Nanobody substitutions against a GAF domain-containing protein

The target is a GAF domain-containing protein: MNSNLDTQEKLSVVCRLVREHVPKYDWVGFYIVSSNKELILGSYAGEPTEHTHIRFGQGICGQAAEQKKTLVVQDVKKETNYLSCSPKVQSEIVVPIFRNGEIIGELDIDSHRLAAFDESDRAFLEDICDVVSRLL

The starting binder is a 118-residue nanobody (VHH): EVQLVESGGGLVQPGGSLRLSCAASGFDFGFYAMSWVRQAPGKGLEWIGRINLIGTTNYNPSLQSLVTISRDNSKNTLYLQMNSLRAEDTATYYCARHIPADYEMDYWGQGTTVTVSS

In silico complex, binder last:
């Protein structure tokens, strides 16, 4: 099967391709569940972030992990539980990745545009996560 | 350069079966959802169905029992299996690529013609 290094290379390619093909996706990254209740930043494309470790319940990523569902935030300034990494970010979508009904990671997309994410974005990103679930 | 090339069309008897292929090149095929669309002579375009990145399909309800869409990402190929063909299934059949994160289609093949006749 795929080695951990081979997997990280594949995820890095996915991040780059997603960001390149959809210009409004300004940051694309994966968080991996590590032990109970923590998300660890894996591969990403875009500016570096200080949020390399996120607990379940913290920020949009932590909330998506806790709720086990896709969360779409069309305006981050209206969120009280939001982890800001850049003042340029206006909207965010977080899509959980599941294996056998259990969350194993998340795809996190930030956009510099307000209300960047509609149903077609959600469907596309959920398809990406289904592909990625088979690589992890 | 994005290319989509359909093949497998031809003359078939009513009640027969046919498998069409769409060879893709010039892009990361596995990254894209794909559709089959047909156009009968003198008629508009009729969407047949869509297959996403993981092989999940959605079909035009009026055709669902007659068609199966599949893909082989290792061969960059999209397939359309058609069964129990009728004269009204005579058409030019096209494969089309969807824009990522969008339901619109941006590239189409030249089409392959299926004629269902005695």
């Amino acid at each position: 099967m795929n080695s951990n290094l081979d997997t990280q290379e594949k995820l890095s390619v996915v991040c780059r391709l997603v960001r390149e093909h959809v210009p409004k996706y300004d940051w694309v990254g994966f968080y991996i569940v590590s032990s109970n209740k923590e998300l660890i930043l894996g591969s990403y494309a875009g500016e570096p972030t200080e949020h390399t470790h996120i607990r379940f319940g913290q920020g949009i990523c932590g909330q998506a992990a806790e709720q086990k569902k896709t969360l779409v935030v069309q305006d981050v300034k209206k969120e009280t539980n939001y982890l800001s990494c850049s003042p340029k970010v206006q909207s965010e979508i977080v899509v959980p990745i599941f294996r056998n009904g259990e969350i194993i990671g998340e795809l996190d997309i930030d956009s510099h545009r307000l209300a960047a994410f509609d149903e077609s974005d959600r469907a596309f990103l959920e398809d990406i996560c289904d592909v990625v679930s088979r690589l992890l | 350069e994005v290319q989509l090339v359909e093949s497998g069309g031809g003359l078939v008897q009513p009640g027969g079966s046919l498998r069409l292929s769409c060879a893709a090149s010039g892009f990361d095929f596995g990254f894209y959802a794909m559709s089959w669309v047909r156009q009968a002579p003198g008629k508009g375009l009729e969407w047949i169905g869509r297959i996403n990145l993981i092989g999940t399909t959605n079909y035009n309800p009026s055709l669902q029992s007659l068609v199966t869409i599949s893909r082989d990402n290792s061969k960059n190929t999209l397939y359309l299996q058609m069964n129990s063909l009728r004269a009204e299934d005579t058409a030019t059949y096209y494969c089309a690529r969807h824009i990522p994160a969008d339901y619109e289609m941006d590239y189409w093949g030249q089409g392959t013609t299926v004629t269902v006749s005695s």

The site spans two helical stretches of the target. One supplies L17, V18 and H21, the other supplies S120, D121, F124, D127, I128, D130 and V131, and the loop residues V22 and Y25 complete the surface. Numbering is sequential along each chain, with no antibody scheme applied. All structures and binding effects here are computed, and none is measured. Each variant is built on and compared with the incumbent, the best design so far.

Y32F, in CDR1, is predicted to bind far better than the starting design. With tyrosine here the nanobody has no reliable placement on the target, whereas with phenylalanine it settles with the new ring against target H21. The only chemical difference is a hydroxyl group, which may be too bulky for the space or costly to bury without a partner, though there is no dependable starting pose to check this against. Y32F is carried forward.

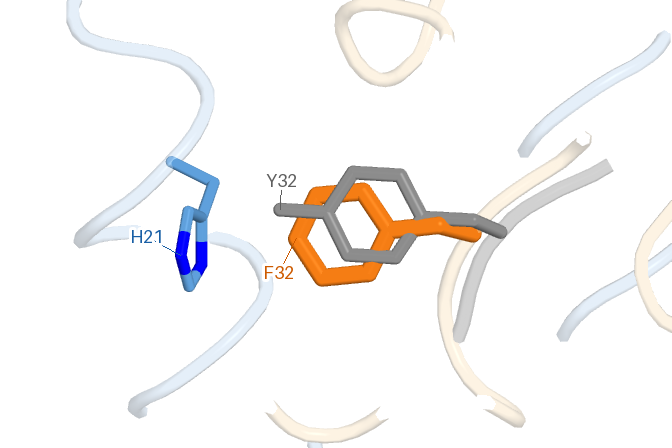
Y32F beside target H21, with the old side chain in gray, the new one in orange and target residues in blue. These views use one predicted model apiece and draw its polar contacts as dashes; a bond that most other predictions lack is treated as absent in the text.

When F31A is modeled, the complex is greatly destabilized. In the incumbent, this CDR1 phenylalanine lies against target L17, V18, H21, F124 and I128, bridging both helical stretches. With alanine, no convincing bound arrangement remains. A methyl group presumably cannot cover the largely hydrophobic patch that the ring does, and F31 stays.

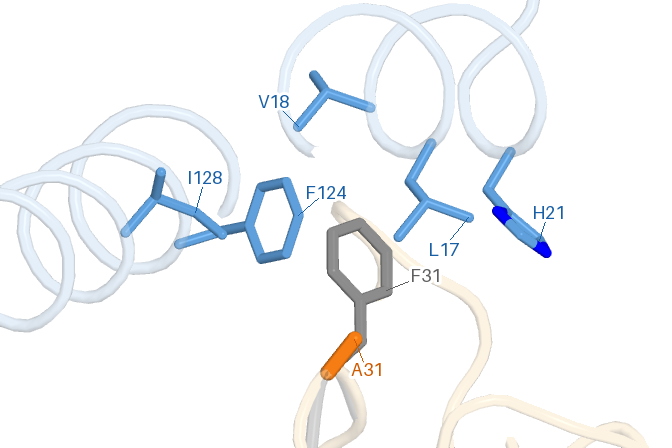
F31A laid onto the incumbent's pose, with target L17, V18, H21, F124 and I128.

The L53I variant is expected to keep about the affinity of the incumbent. Leucine at this CDR2 position meets target F124, D127 and I128, while isoleucine keeps D127 and I128 but loses F124. The position appears to tolerate a change of branching when size and hydrophobicity are preserved. With no clear gain, L53 is retained.

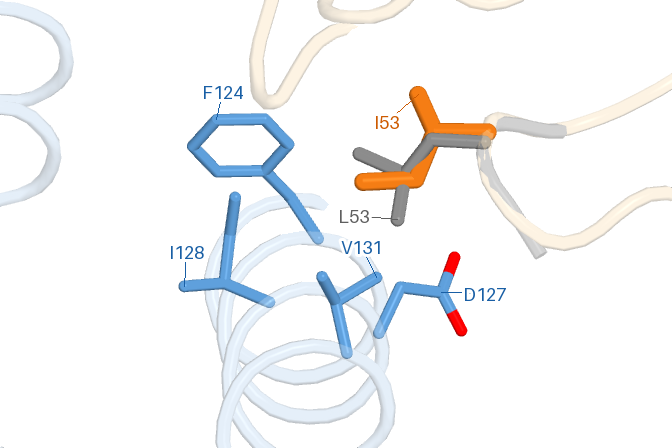
L53I with target F124, D127, I128 and V131.

Introducing D28I and N52P together sharply decreases predicted affinity. In the incumbent, D28 in CDR1 rests on target L17, and N52 in CDR2 forms a hydrogen bond to target D127. The variant cannot be placed with confidence. Proline removes the side-chain amide and may distort CDR2, but its effect cannot be separated from that of the isoleucine. Neither substitution is kept.

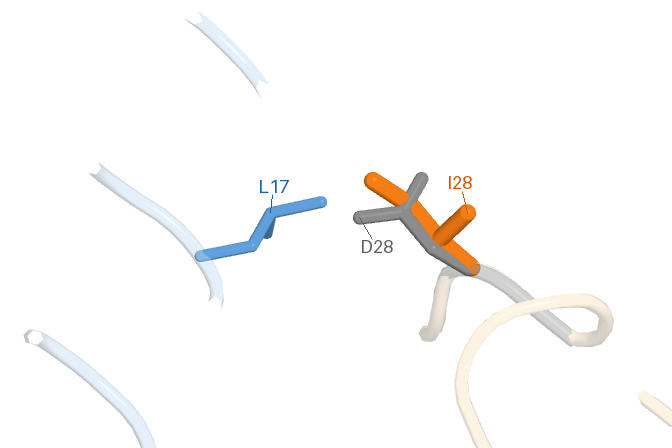
D28I laid onto the incumbent's pose, with target L17.

The next change is F32T with P100Y, and the modeled hold on the target is far looser. Binder F32 and the CDR3 residue P100 both lie against target H21 in the incumbent, and P100 also meets target F124. Replacing both leaves no well-defined complex. Threonine may be too short to stand in for the ring, and tyrosine may crowd the space that proline fills. Either could account for the loss, and both are dropped.

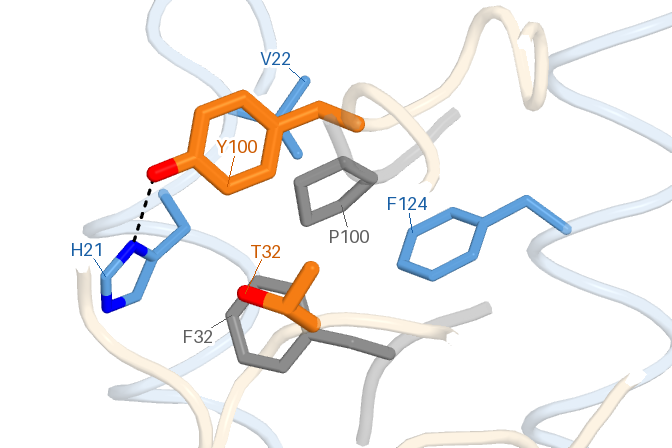
P100Y and F32T with target H21, V22 and F124.

I54F is predicted to render the nanobody a much weaker binder than the incumbent. This CDR2 isoleucine sits against target D127 and D130, and with phenylalanine the binding geometry becomes uncertain. Both side chains are hydrophobic, so shape is the likelier problem: a long, flat ring may not fit where a compact, branched chain does. I54 stays.

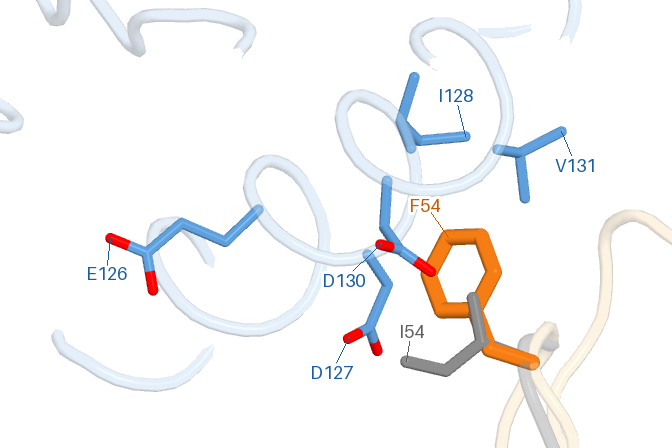
I54F laid onto the incumbent's pose, with target E126, D127, I128, D130 and V131.

Set against the incumbent, N52S gives better predicted binding. The binder's asparagine forms a hydrogen bond to target D127, while serine only grazes that residue, so the contacts do not explain the gain. One possibility is that a smaller side chain lets CDR2 sit more comfortably. A hydrogen bond at an interface replaces bonds to water, so its net value can be small. N52S joins Y32F in the incumbent.

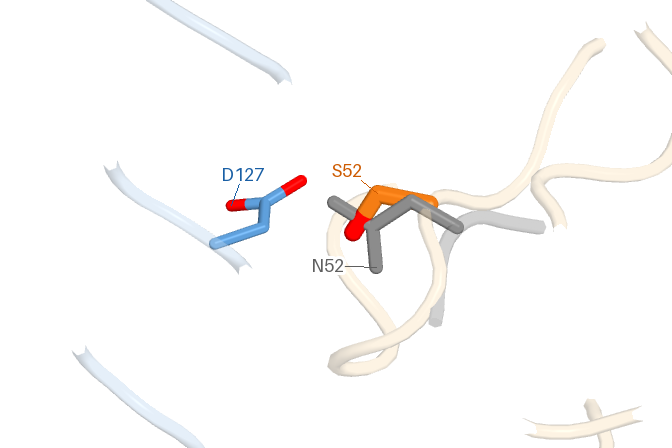
N52S with target D127.

When D102Q is modeled, the stability of the complex is essentially unaffected. Aspartate and glutamine at this CDR3 position both make only marginal contact with target S120. The negative charge seems to matter little at this edge of the site, and D102 remains.

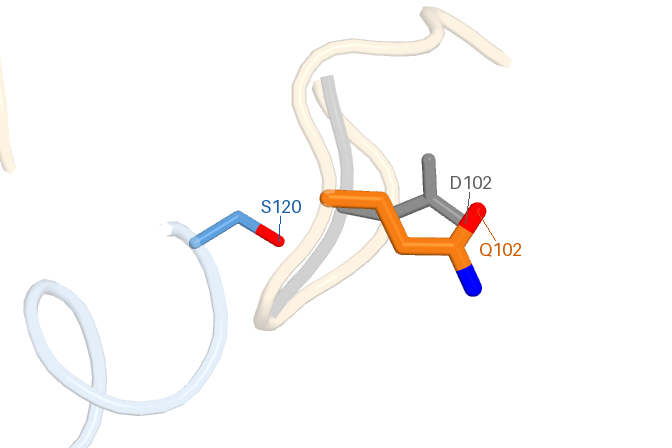
D102Q with target S120.

The P100N variant is expected to lose much of its affinity. Proline's packing against target H21 and F124 gives way to a model with no trustworthy pose, and this time position 100 is the only change. Asparagine is more polar and allows the backbone more freedom, so the loss may reflect missing nonpolar contact, a less ordered CDR3, or both. P100 is kept.

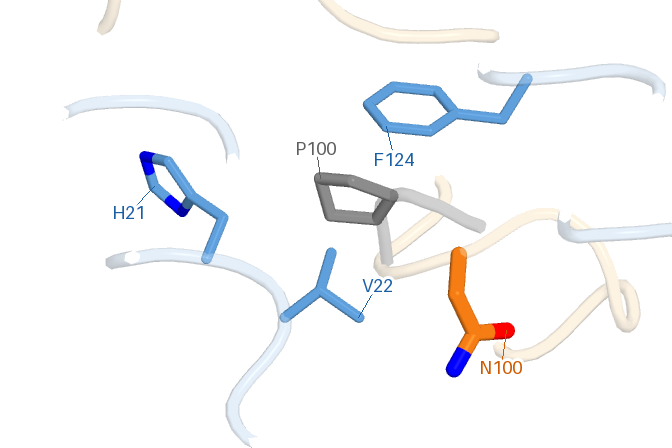
P100N laid onto the incumbent's pose, with target H21, V22 and F124.

Introducing D28L and Y103S increases predicted affinity. Binder D28 only brushes target L17 in the current incumbent, and leucine does the same. In CDR3, Y103 lies against target S120, whereas serine hardly reaches it, and the backbone of binder A101 also loses its hydrogen bond to S120. These contacts do not account for the improvement, and neither substitution can be credited alone. The result does suggest that close contact with target S120 is dispensable. Both substitutions are carried forward.

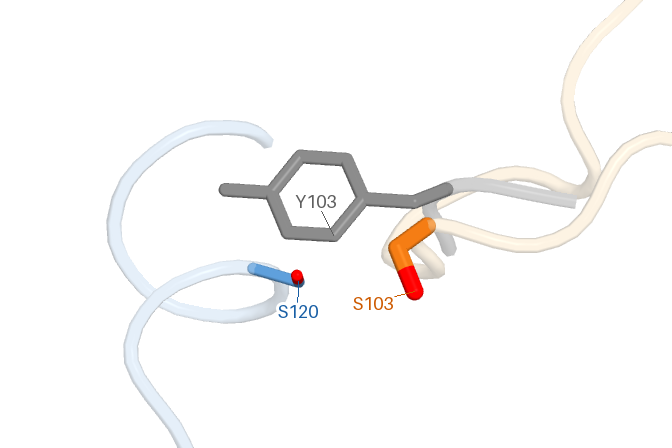
Y103S with target S120.

With L28Y and I54Q together, the computed hold on the target is far looser. Tyrosine makes fuller contact with target L17 than leucine does. Glutamine keeps the contact with target D130, gives up D127 and adds a hydrogen bond to target R134. Nearby, binder L53 trades target F124 for I128. Poorer seating of CDR2 along the helix may outweigh the new contacts, although the tyrosine could also be responsible. The incumbent stands.

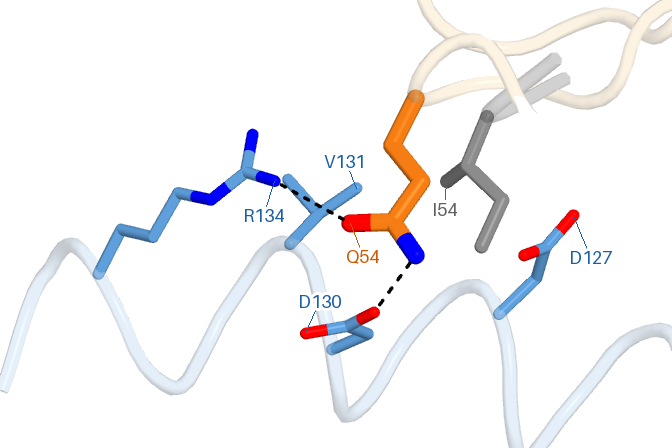
I54Q with target D127, D130, V131 and R134.

S52K with L53N is predicted to make binding much weaker. In the incumbent, S52 is just within reach of target D127, and L53 covers target F124 and D127. The variant finds no dependable placement, even though lysine could in principle pair with the aspartate. The long lysine may crowd the loop, or asparagine may be a poor replacement for leucine beside an aromatic ring. Neither is adopted.

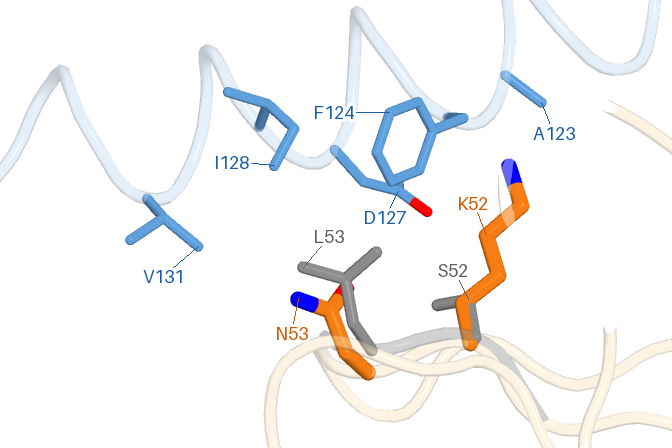
L53N and S52K laid onto the incumbent's pose, with target A123, F124, D127, I128 and V131.

Compared with the incumbent, F31V gives far worse predicted binding. The phenylalanine still spans target L17, V18, H21, F124 and I128, and valine, like alanine before it, leaves the complex poorly defined. Taken together, the two variants suggest that hydrophobic character alone is insufficient and that the patch needs the reach and area of the ring. F31 again stays.

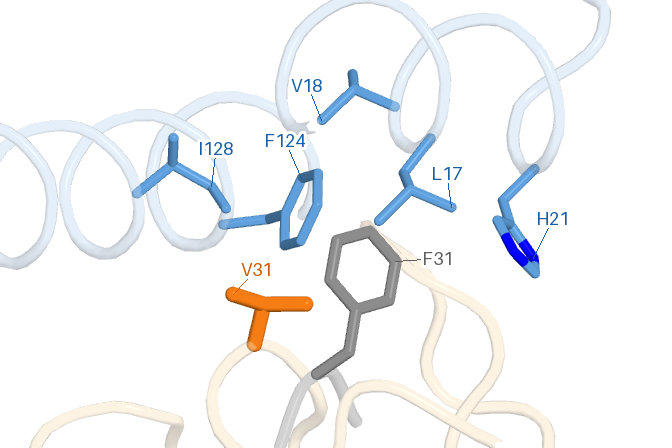
F31V with target L17, V18, H21, F124 and I128.

When L53R and I54R are modeled together, the complex is strongly destabilized. The incumbent's L53 lies on target F124 and D127, and its I54 on target D127 and D130. Arginines might seem natural partners for those aspartates, yet no credible pose results. Close nonpolar packing probably serves this helix face better than long, charged chains that are costly to strip of water, though the share of each substitution is unknown. Both are discarded.

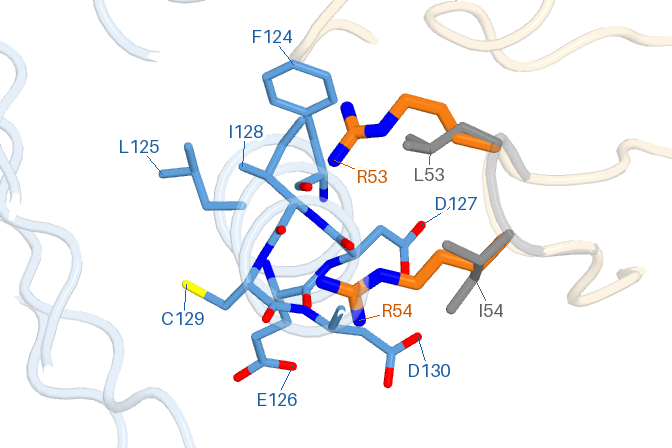
L53R and I54R laid onto the incumbent's pose, with target residues F124 through D130.

The P100I variant is expected to lose affinity. Isoleucine keeps proline's contacts with target H21 and F124 and adds target V22. Elsewhere, binder L28 gains packing against target L17, but binder F32 loses target H21 and binder A101 loses target V22. The larger side chain seems to gain contact at its neighbors' expense. The penalty is milder than with asparagine, which fits a position that prefers a nonpolar residue and is best served by proline's compact ring. P100 is retained.

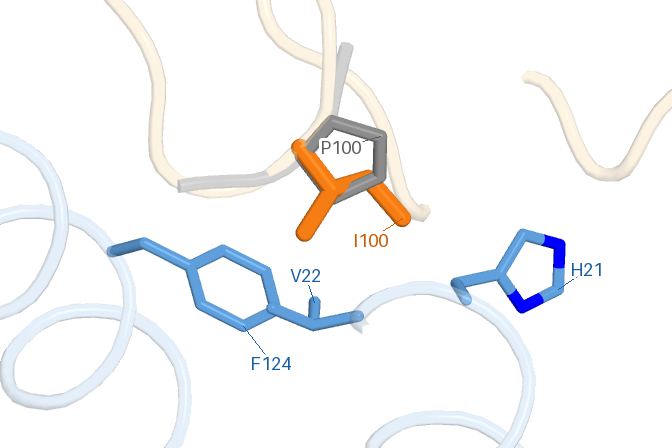
P100I with target H21, V22 and F124.

The best design overall carries D28L, Y32F, N52S and Y103S. It is predicted to bind far better than the start, with moderate confidence in the modeled interface. Its sequence is: EVQLVESGGGLVQPGGSLRLSCAASGFLFGFFAMSWVRQAPGKGLEWIGRISLIGTTNYNPSLQSLVTISRDNSKNTLYLQMNSLRAEDTATYYCARHIPADSEMDYWGQGTTVTVSS

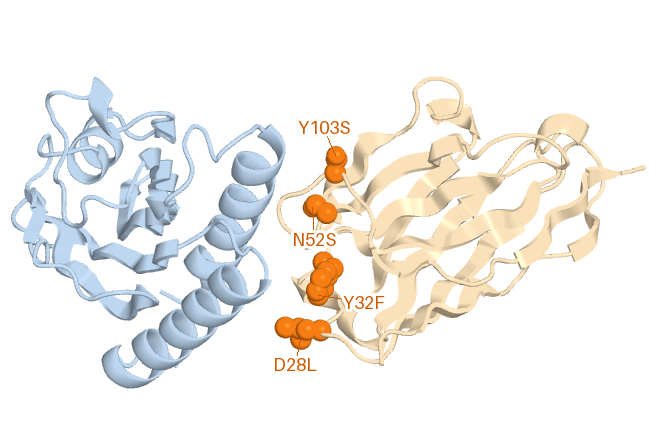
The whole final complex, with the target in pale blue, the binder in pale orange and the side chains that differ from the start as orange spheres.

The predictions favor a binder that covers the surface around target H21 and F124 with closely fitting nonpolar side chains. In CDR1, that means phenylalanine at 31 to bridge the two helical stretches, and phenylalanine over tyrosine at 32 against target H21. In CDR3, proline is preferred at 100, beside A101, which contacts target V22, D121 and F124 but is untested by substitution. In CDR2, they favor serine at 52, leucine or isoleucine at 53, and isoleucine at 54, despite the nearby target aspartates. The binder's periphery looks more forgiving: 102 accepts aspartate or glutamine, and L28 and S103 are supported only as a pair.

The predictions argue against shrinking binder F31, replacing P100, putting phenylalanine at 54, or combining substitutions that make 53 or 54 polar or charged. They also give no reason to choose a variant for an added hydrogen bond or contact alone, particularly when the packing around it shifts.